Designing a nanobody against an Asticcacaulis SH3b domain-containing protein

The target is an SH3b domain-containing protein from Asticcacaulis, or possibly one domain of it: MMGFLTALCLMPAGAALAGPAEDAFDTPSKQPVPRWASLRSSEVYARSGPTKENKVLWTYKQKNLPVQIISETKEWRMICDPDGGIAWVSKTMLKSQRSVVSMGAAKIDLLSGPKATAKVKARLNPRSLAALDKCKKDYCRITVGNVDGWVPQKSLWGAQEGAVCKRPDALTRLS

The starting nanobody, numbered sequentially along its chain, is: QVQLQESGGGLVQPGGSLRLSCAASGTNFRYSALGWYRQAPGKERELVASIYTPVFISYAESVEGRFTISRDNVKNTLYLQMNSLKPEDTAMYYCRDFNHDSWGQGTQVTVSS

All structures and binding outcomes described here are computational predictions, not measurements.

What happens on changing the binder's phenylalanine 98 to isoleucine, in CDR3? The calculation strongly disfavors it. Phe98 rests against target Pro50, Thr51 and Thr73, and with isoleucine the nanobody has no reliable placement. A smaller, branched side chain may not cover this patch as a flat ring does.

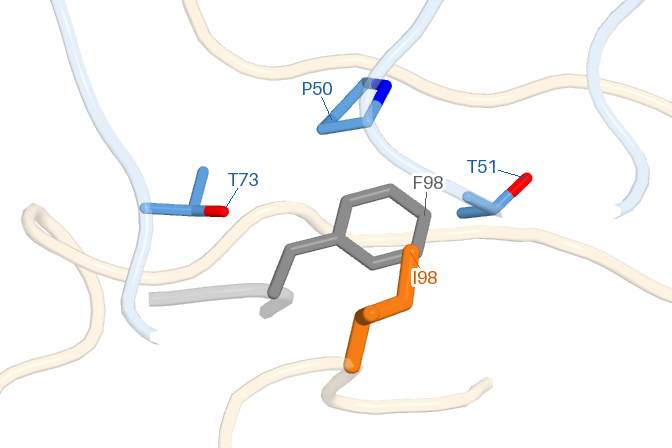
Phenylalanine 98 to isoleucine, with the old side chain gray, the new one orange and target Pro50, Thr51 and Thr73 blue. Each close-up shows one of several predicted models, with close polar atoms joined by dashes; some don't hold up in repeat predictions, and the text doesn't count them.

How does tyrosine 52 to valine fare, in the binder's CDR2? It is also heavily disfavored. Tyr52 hydrogen-bonds to target Ser71 and lies against Met78 and Trp88. Valine has neither the hydroxyl nor the reach, which may explain why no convincing complex emerges.

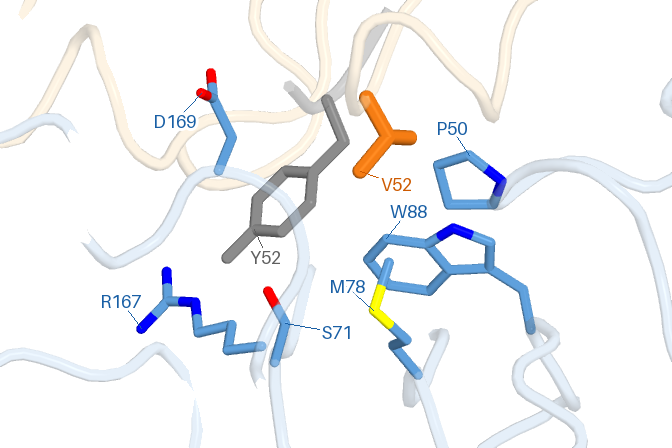
Tyrosine 52 to valine, near target Ser71, Met78 and Trp88.

What about asparagine 99 to threonine together with histidine 100 to arginine, both in CDR3? This candidate is strongly favored and replaces the starting design as the current lead. Asn99 touched target Thr73 and hydrogen-bonded to the backbone of Glu72, whereas Thr99 only grazes those residues and Pro28. Position 100 has no lasting contact before or after, while binder Leu47 gains a backbone hydrogen bond to target Glu53. These contacts hardly explain so large a gain, and neither substitution can be credited alone.

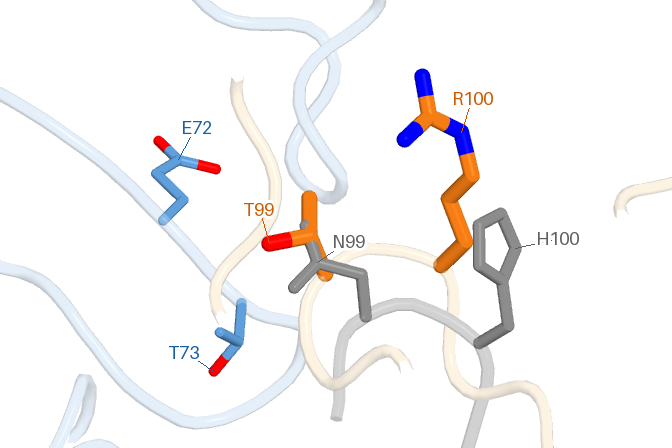
Asparagine 99 to threonine and histidine 100 to arginine, with target Glu72 and Thr73.

With that pair carried forward, what comes of arginine 30 to alanine in CDR1 plus threonine 53 to leucine in CDR2? The combination is sharply disfavored. Arg30 brushed target Asp169 and Thr172, and Thr53 sat against Pro168 and Asp169, but the candidate cannot be placed with confidence. Leucine may crowd this target loop, or the positive charge near Asp169 may be missed.

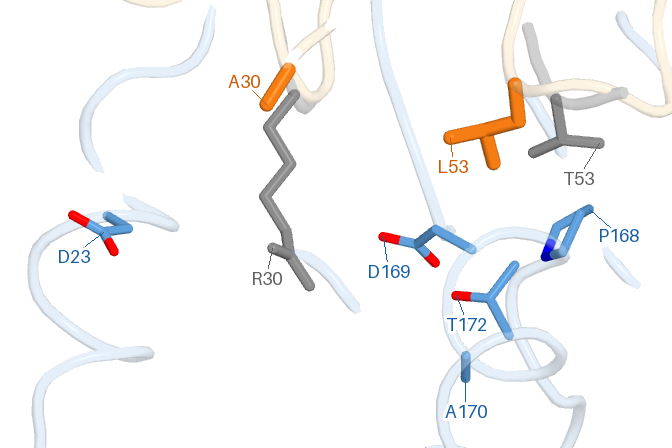
Arginine 30 to alanine and threonine 53 to leucine, near target Pro168, Asp169 and Thr172.

How does the current lead respond to phenylalanine 98 to leucine? The calculation disfavors it by a wide margin. The ring's contacts with target Pro50, Thr51 and Thr73 give way to an uncertain placement, as with isoleucine, suggesting that hydrophobicity alone is not enough.

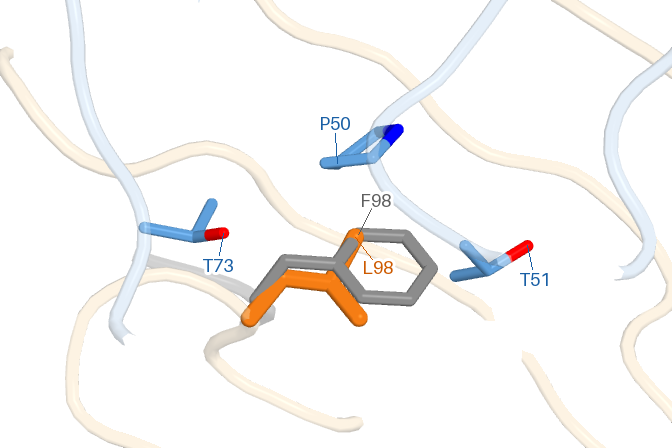
Phenylalanine 98 to leucine, beside target Pro50, Thr51 and Thr73.

What does tyrosine 52 to lysine do in CDR2? It is strongly disfavored. In the current lead, Tyr52 hydrogen-bonds to target Ser71 and nestles among Met78, Trp88 and Pro168. Lysine yields no dependable complex, plausibly because it removes the ring and brings a charge into largely nonpolar surroundings.

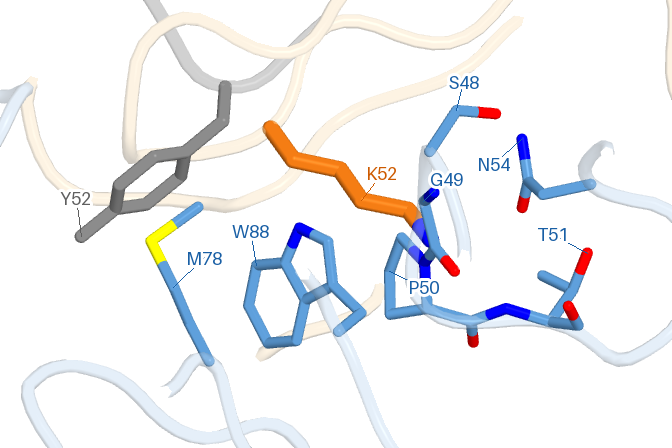
Tyrosine 52 to lysine, laid onto the current lead's pose near target Pro50, Met78 and Trp88.

How about serine 58 to phenylalanine in CDR2, combined with phenylalanine 98 to isoleucine? This pair is heavily disfavored. It removes both the hydroxyl that bonds to target Ser48 and the ring covering Pro50, Thr51 and Thr73, leaving the binding mode unresolved. Isoleucine 98 alone was already costly in the starting design, so this says little about position 58.

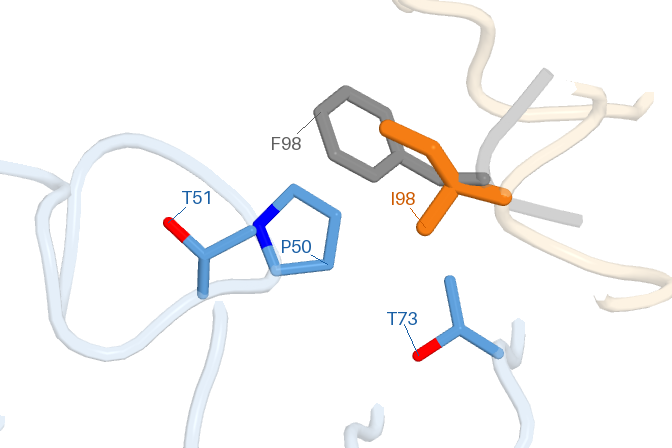
Phenylalanine 98 to isoleucine, one of the two substitutions, with target Pro50, Thr51 and Thr73.

What follows from phenylalanine 56 to leucine, in CDR2? The calculation strongly disfavors it. Phe56 presses against target Ser48, Met78, Ile86 and Trp88, while leucine only skims these and Leu57. Binder Arg30 gains a salt bridge to target Asp169 and binder Arg71 meets target Ala170, but the backbone bond from binder Leu47 to target Glu53 goes. The new contacts apparently cannot make up for a looser fit on the hydrophobic face of the target's strands.

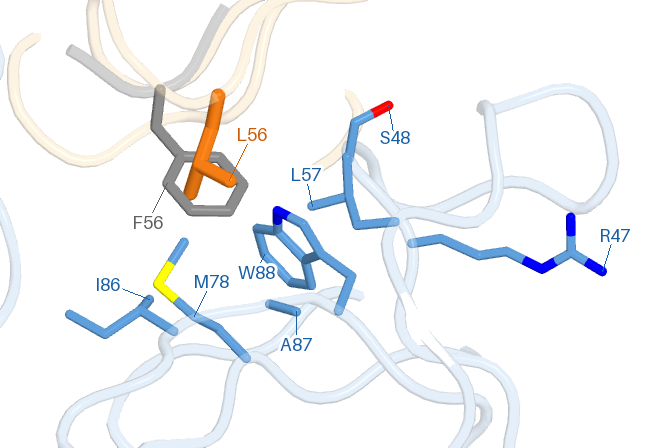
Phenylalanine 56 to leucine, among target Ser48, Leu57, Met78, Ile86 and Trp88.

Where does phenylalanine 98 to tyrosine leave the binder? It is far less favored than the current lead. Only a hydroxyl is added to the ring that meets target Pro50, Thr51 and Thr73, yet no trustworthy arrangement results. The site may not accommodate a polar group at the ring's tip.

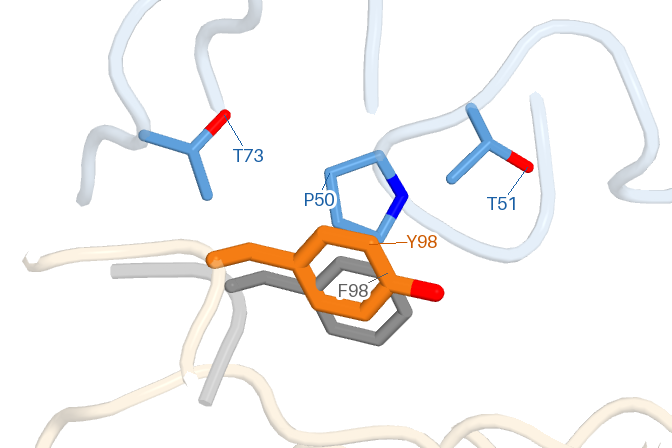
Phenylalanine 98 to tyrosine, beside target Pro50, Thr51 and Thr73.

What of arginine 30 to glutamate along with phenylalanine 98 to tryptophan? The candidate is disfavored, though less severely than the others altered at position 98. Trp98 keeps the contacts with target Pro50, Thr51 and Thr73, consistent with a preference for an aromatic face. Glu30 lacks arginine's light touch on target Asp169 and Thr172, and binder Leu47 loses its backbone bond to target Glu53. Either substitution could account for the decline.

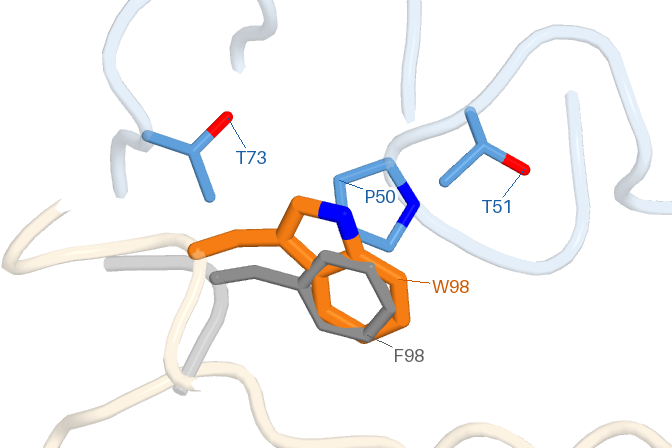
Phenylalanine 98 to tryptophan, one of the pair, with target Pro50, Thr51 and Thr73.

How does tyrosine 31 to lysine in CDR1 fare alongside phenylalanine 98 to aspartate? The calculation sharply disfavors the pair. Tyr31 lay against target Asp23, Arg167 and Asp169, and with both rings gone the nanobody finds no settled position. A small, charged aspartate probably suits target Pro50, Thr51 and Thr73 poorly, though the lysine's share is unknown.

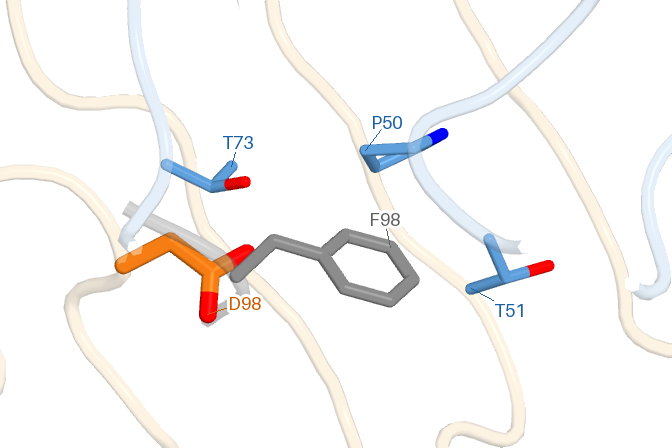
Phenylalanine 98 to aspartate, one of the pair, near target Pro50, Thr51 and Thr73.

What if tyrosine 31 to leucine is paired with phenylalanine 56 to glycine? This too is strongly disfavored. No reliable complex remains to show whether leucine inherits tyrosine's contacts with target Asp23, Arg167 and Asp169. Glycine has no side chain to cover target Met78, Ile86 and Trp88, a likely cost given that even leucine fell short there.

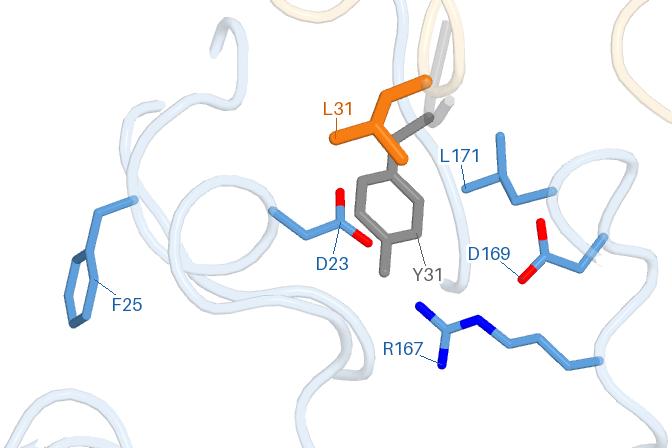
Tyrosine 31 to leucine, one of the pair, near target Asp23, Arg167 and Asp169.

What results from serine 32 to lysine in CDR1, with the reversal of threonine 99 to asparagine? The candidate is disfavored by a large margin. Ser32 had no regular partner, whereas Lys32 forms a salt bridge with target Asp26, and Asn99 trades threonine's glancing contacts for a hydrogen bond to the backbone of target Glu72. Binder Leu47, however, loses its backbone bond to target Glu53. Added polar contacts do not guarantee better predicted binding, and the contacts leave the size of this drop unexplained.

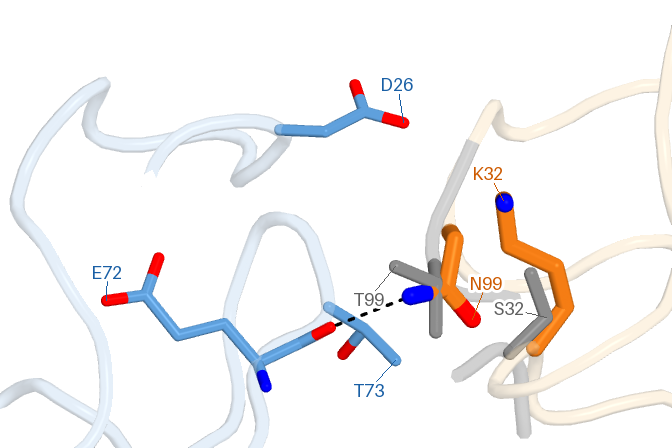
Serine 32 to lysine and threonine 99 to asparagine, with target Asp26, Glu72 and Thr73.

How does tyrosine 31 to asparagine do on its own? It is favored by the calculation and joins the current lead. Where tyrosine leaned on target Asp23, Arg167 and Asp169, asparagine only brushes Ser71 and Arg167. Reduced contact does not itself explain the gain, but a small polar side chain may sit more easily among these charged loop residues.

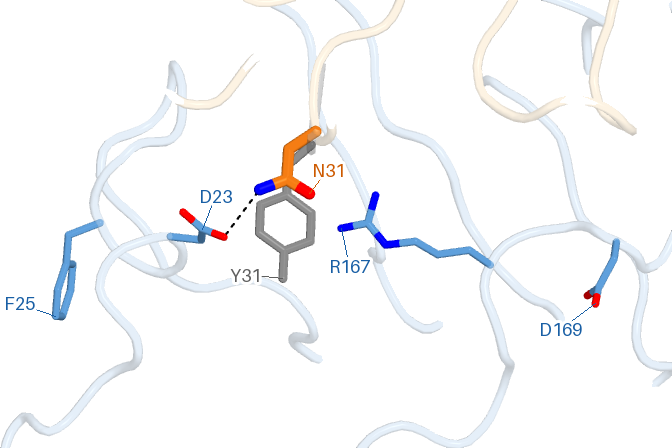
Tyrosine 31 to asparagine, near target Asp23, Phe25, Arg167 and Asp169.

With Asn31 retained, what does aspartate 101 to lysine do in the binder's CDR3? It is heavily disfavored. Asp101 makes only slight contact with target Lys74, yet reversing its charge leaves the nanobody's placement uncertain. Repulsion between the two lysines is a plausible cause, since charges interact without close packing.

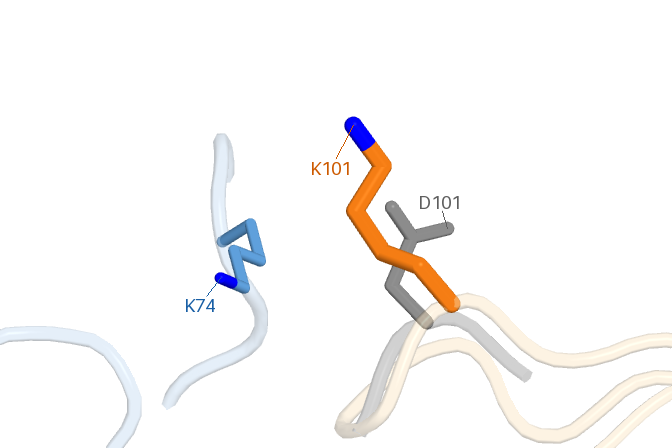
Aspartate 101 to lysine, beside target Lys74.

What happens with proline 54 to glutamate, in the binder's CDR2? The calculation favors it, and this candidate becomes the current lead. Neither residue keeps any regular contact with the target, so direct contacts offer no explanation. Removing proline's backbone constraint might help neighboring CDR2 residues settle.

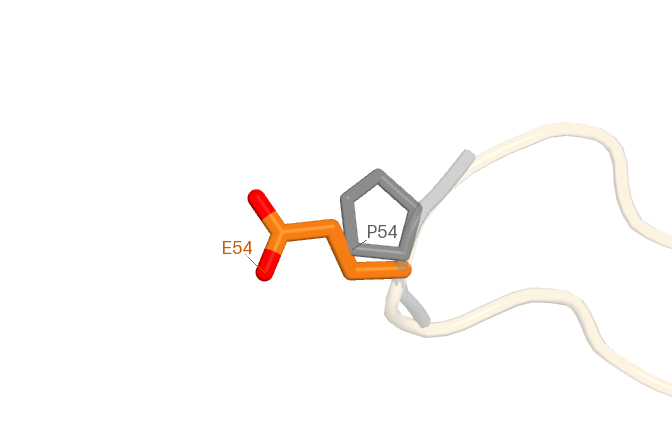
Proline 54 to glutamate, with no target residue close enough to be drawn.

With Glu54 kept in the binder, how does threonine 99 to serine fare? It is disfavored. In the current lead, Thr99 now rests on target Pro28 and hydrogen-bonds to the backbone of Glu72. Serine keeps the bond but loses the proline contact, suggesting that threonine's methyl group contributes.

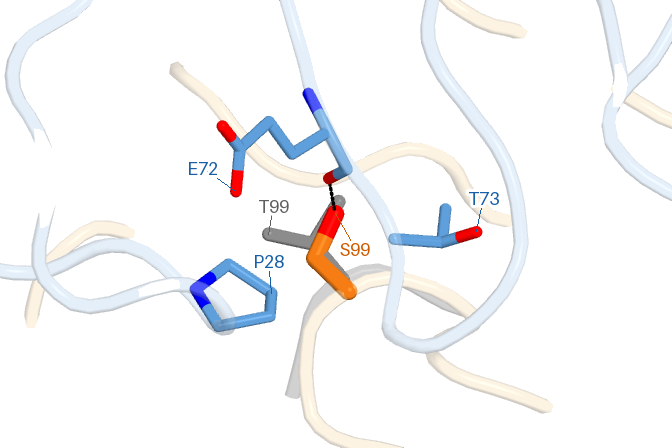
Threonine 99 to serine, with target Pro28, Glu72 and Thr73.

The best design overall carries tyrosine 31 to asparagine, proline 54 to glutamate, asparagine 99 to threonine and histidine 100 to arginine. It is strongly favored over the start, and its interface is predicted with confidence. Its sequence is: QVQLQESGGGLVQPGGSLRLSCAASGTNFRNSALGWYRQAPGKERELVASIYTEVFISYAESVEGRFTISRDNVKNTLYLQMNSLKPEDTAMYYCRDFTRDSWGQGTQVTVSS

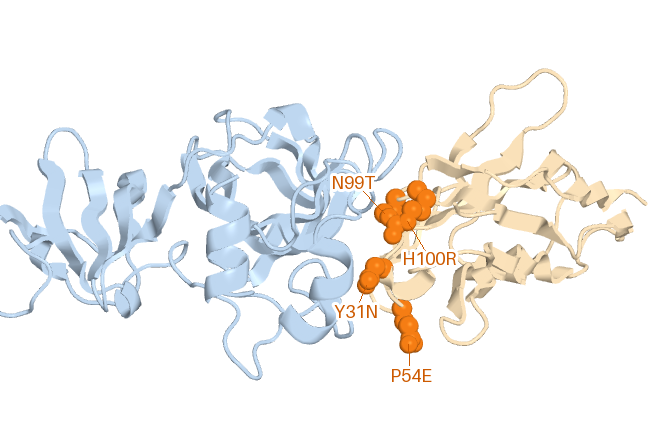
The whole final complex, with the target pale blue, the binder pale orange and the side chains that differ from the start as orange spheres.

Against this target, the predictions favor a binder built around three aromatic residues. Tyr52 and Phe56 cover the target's hydrophobic surface at Met78, Ile86, Trp88 and Pro168, with the tyrosine also bonding to Ser71, while Phe98 covers Pro50, Thr51 and Thr73. Polar contacts surround them: binder Leu47, Ser50 and Ser58 hydrogen-bond to target Glu53, Asn54 and Ser48 respectively, and in the final model binder Glu64 and Arg100 form salt bridges with target Lys55 and Asp26. Binder Arg30, Thr53 and Val55 line the target loop from Arg167 to Ala170.

Around that core, the predictions favor asparagine at binder position 31, glutamate over proline at 54, and threonine, with both hydroxyl and methyl, at 99 alongside Arg100. They disfavor exchanging any of the three rings for a nonaromatic side chain, adding a hydroxyl to Phe98, or placing a positive charge at position 101 near target Lys74.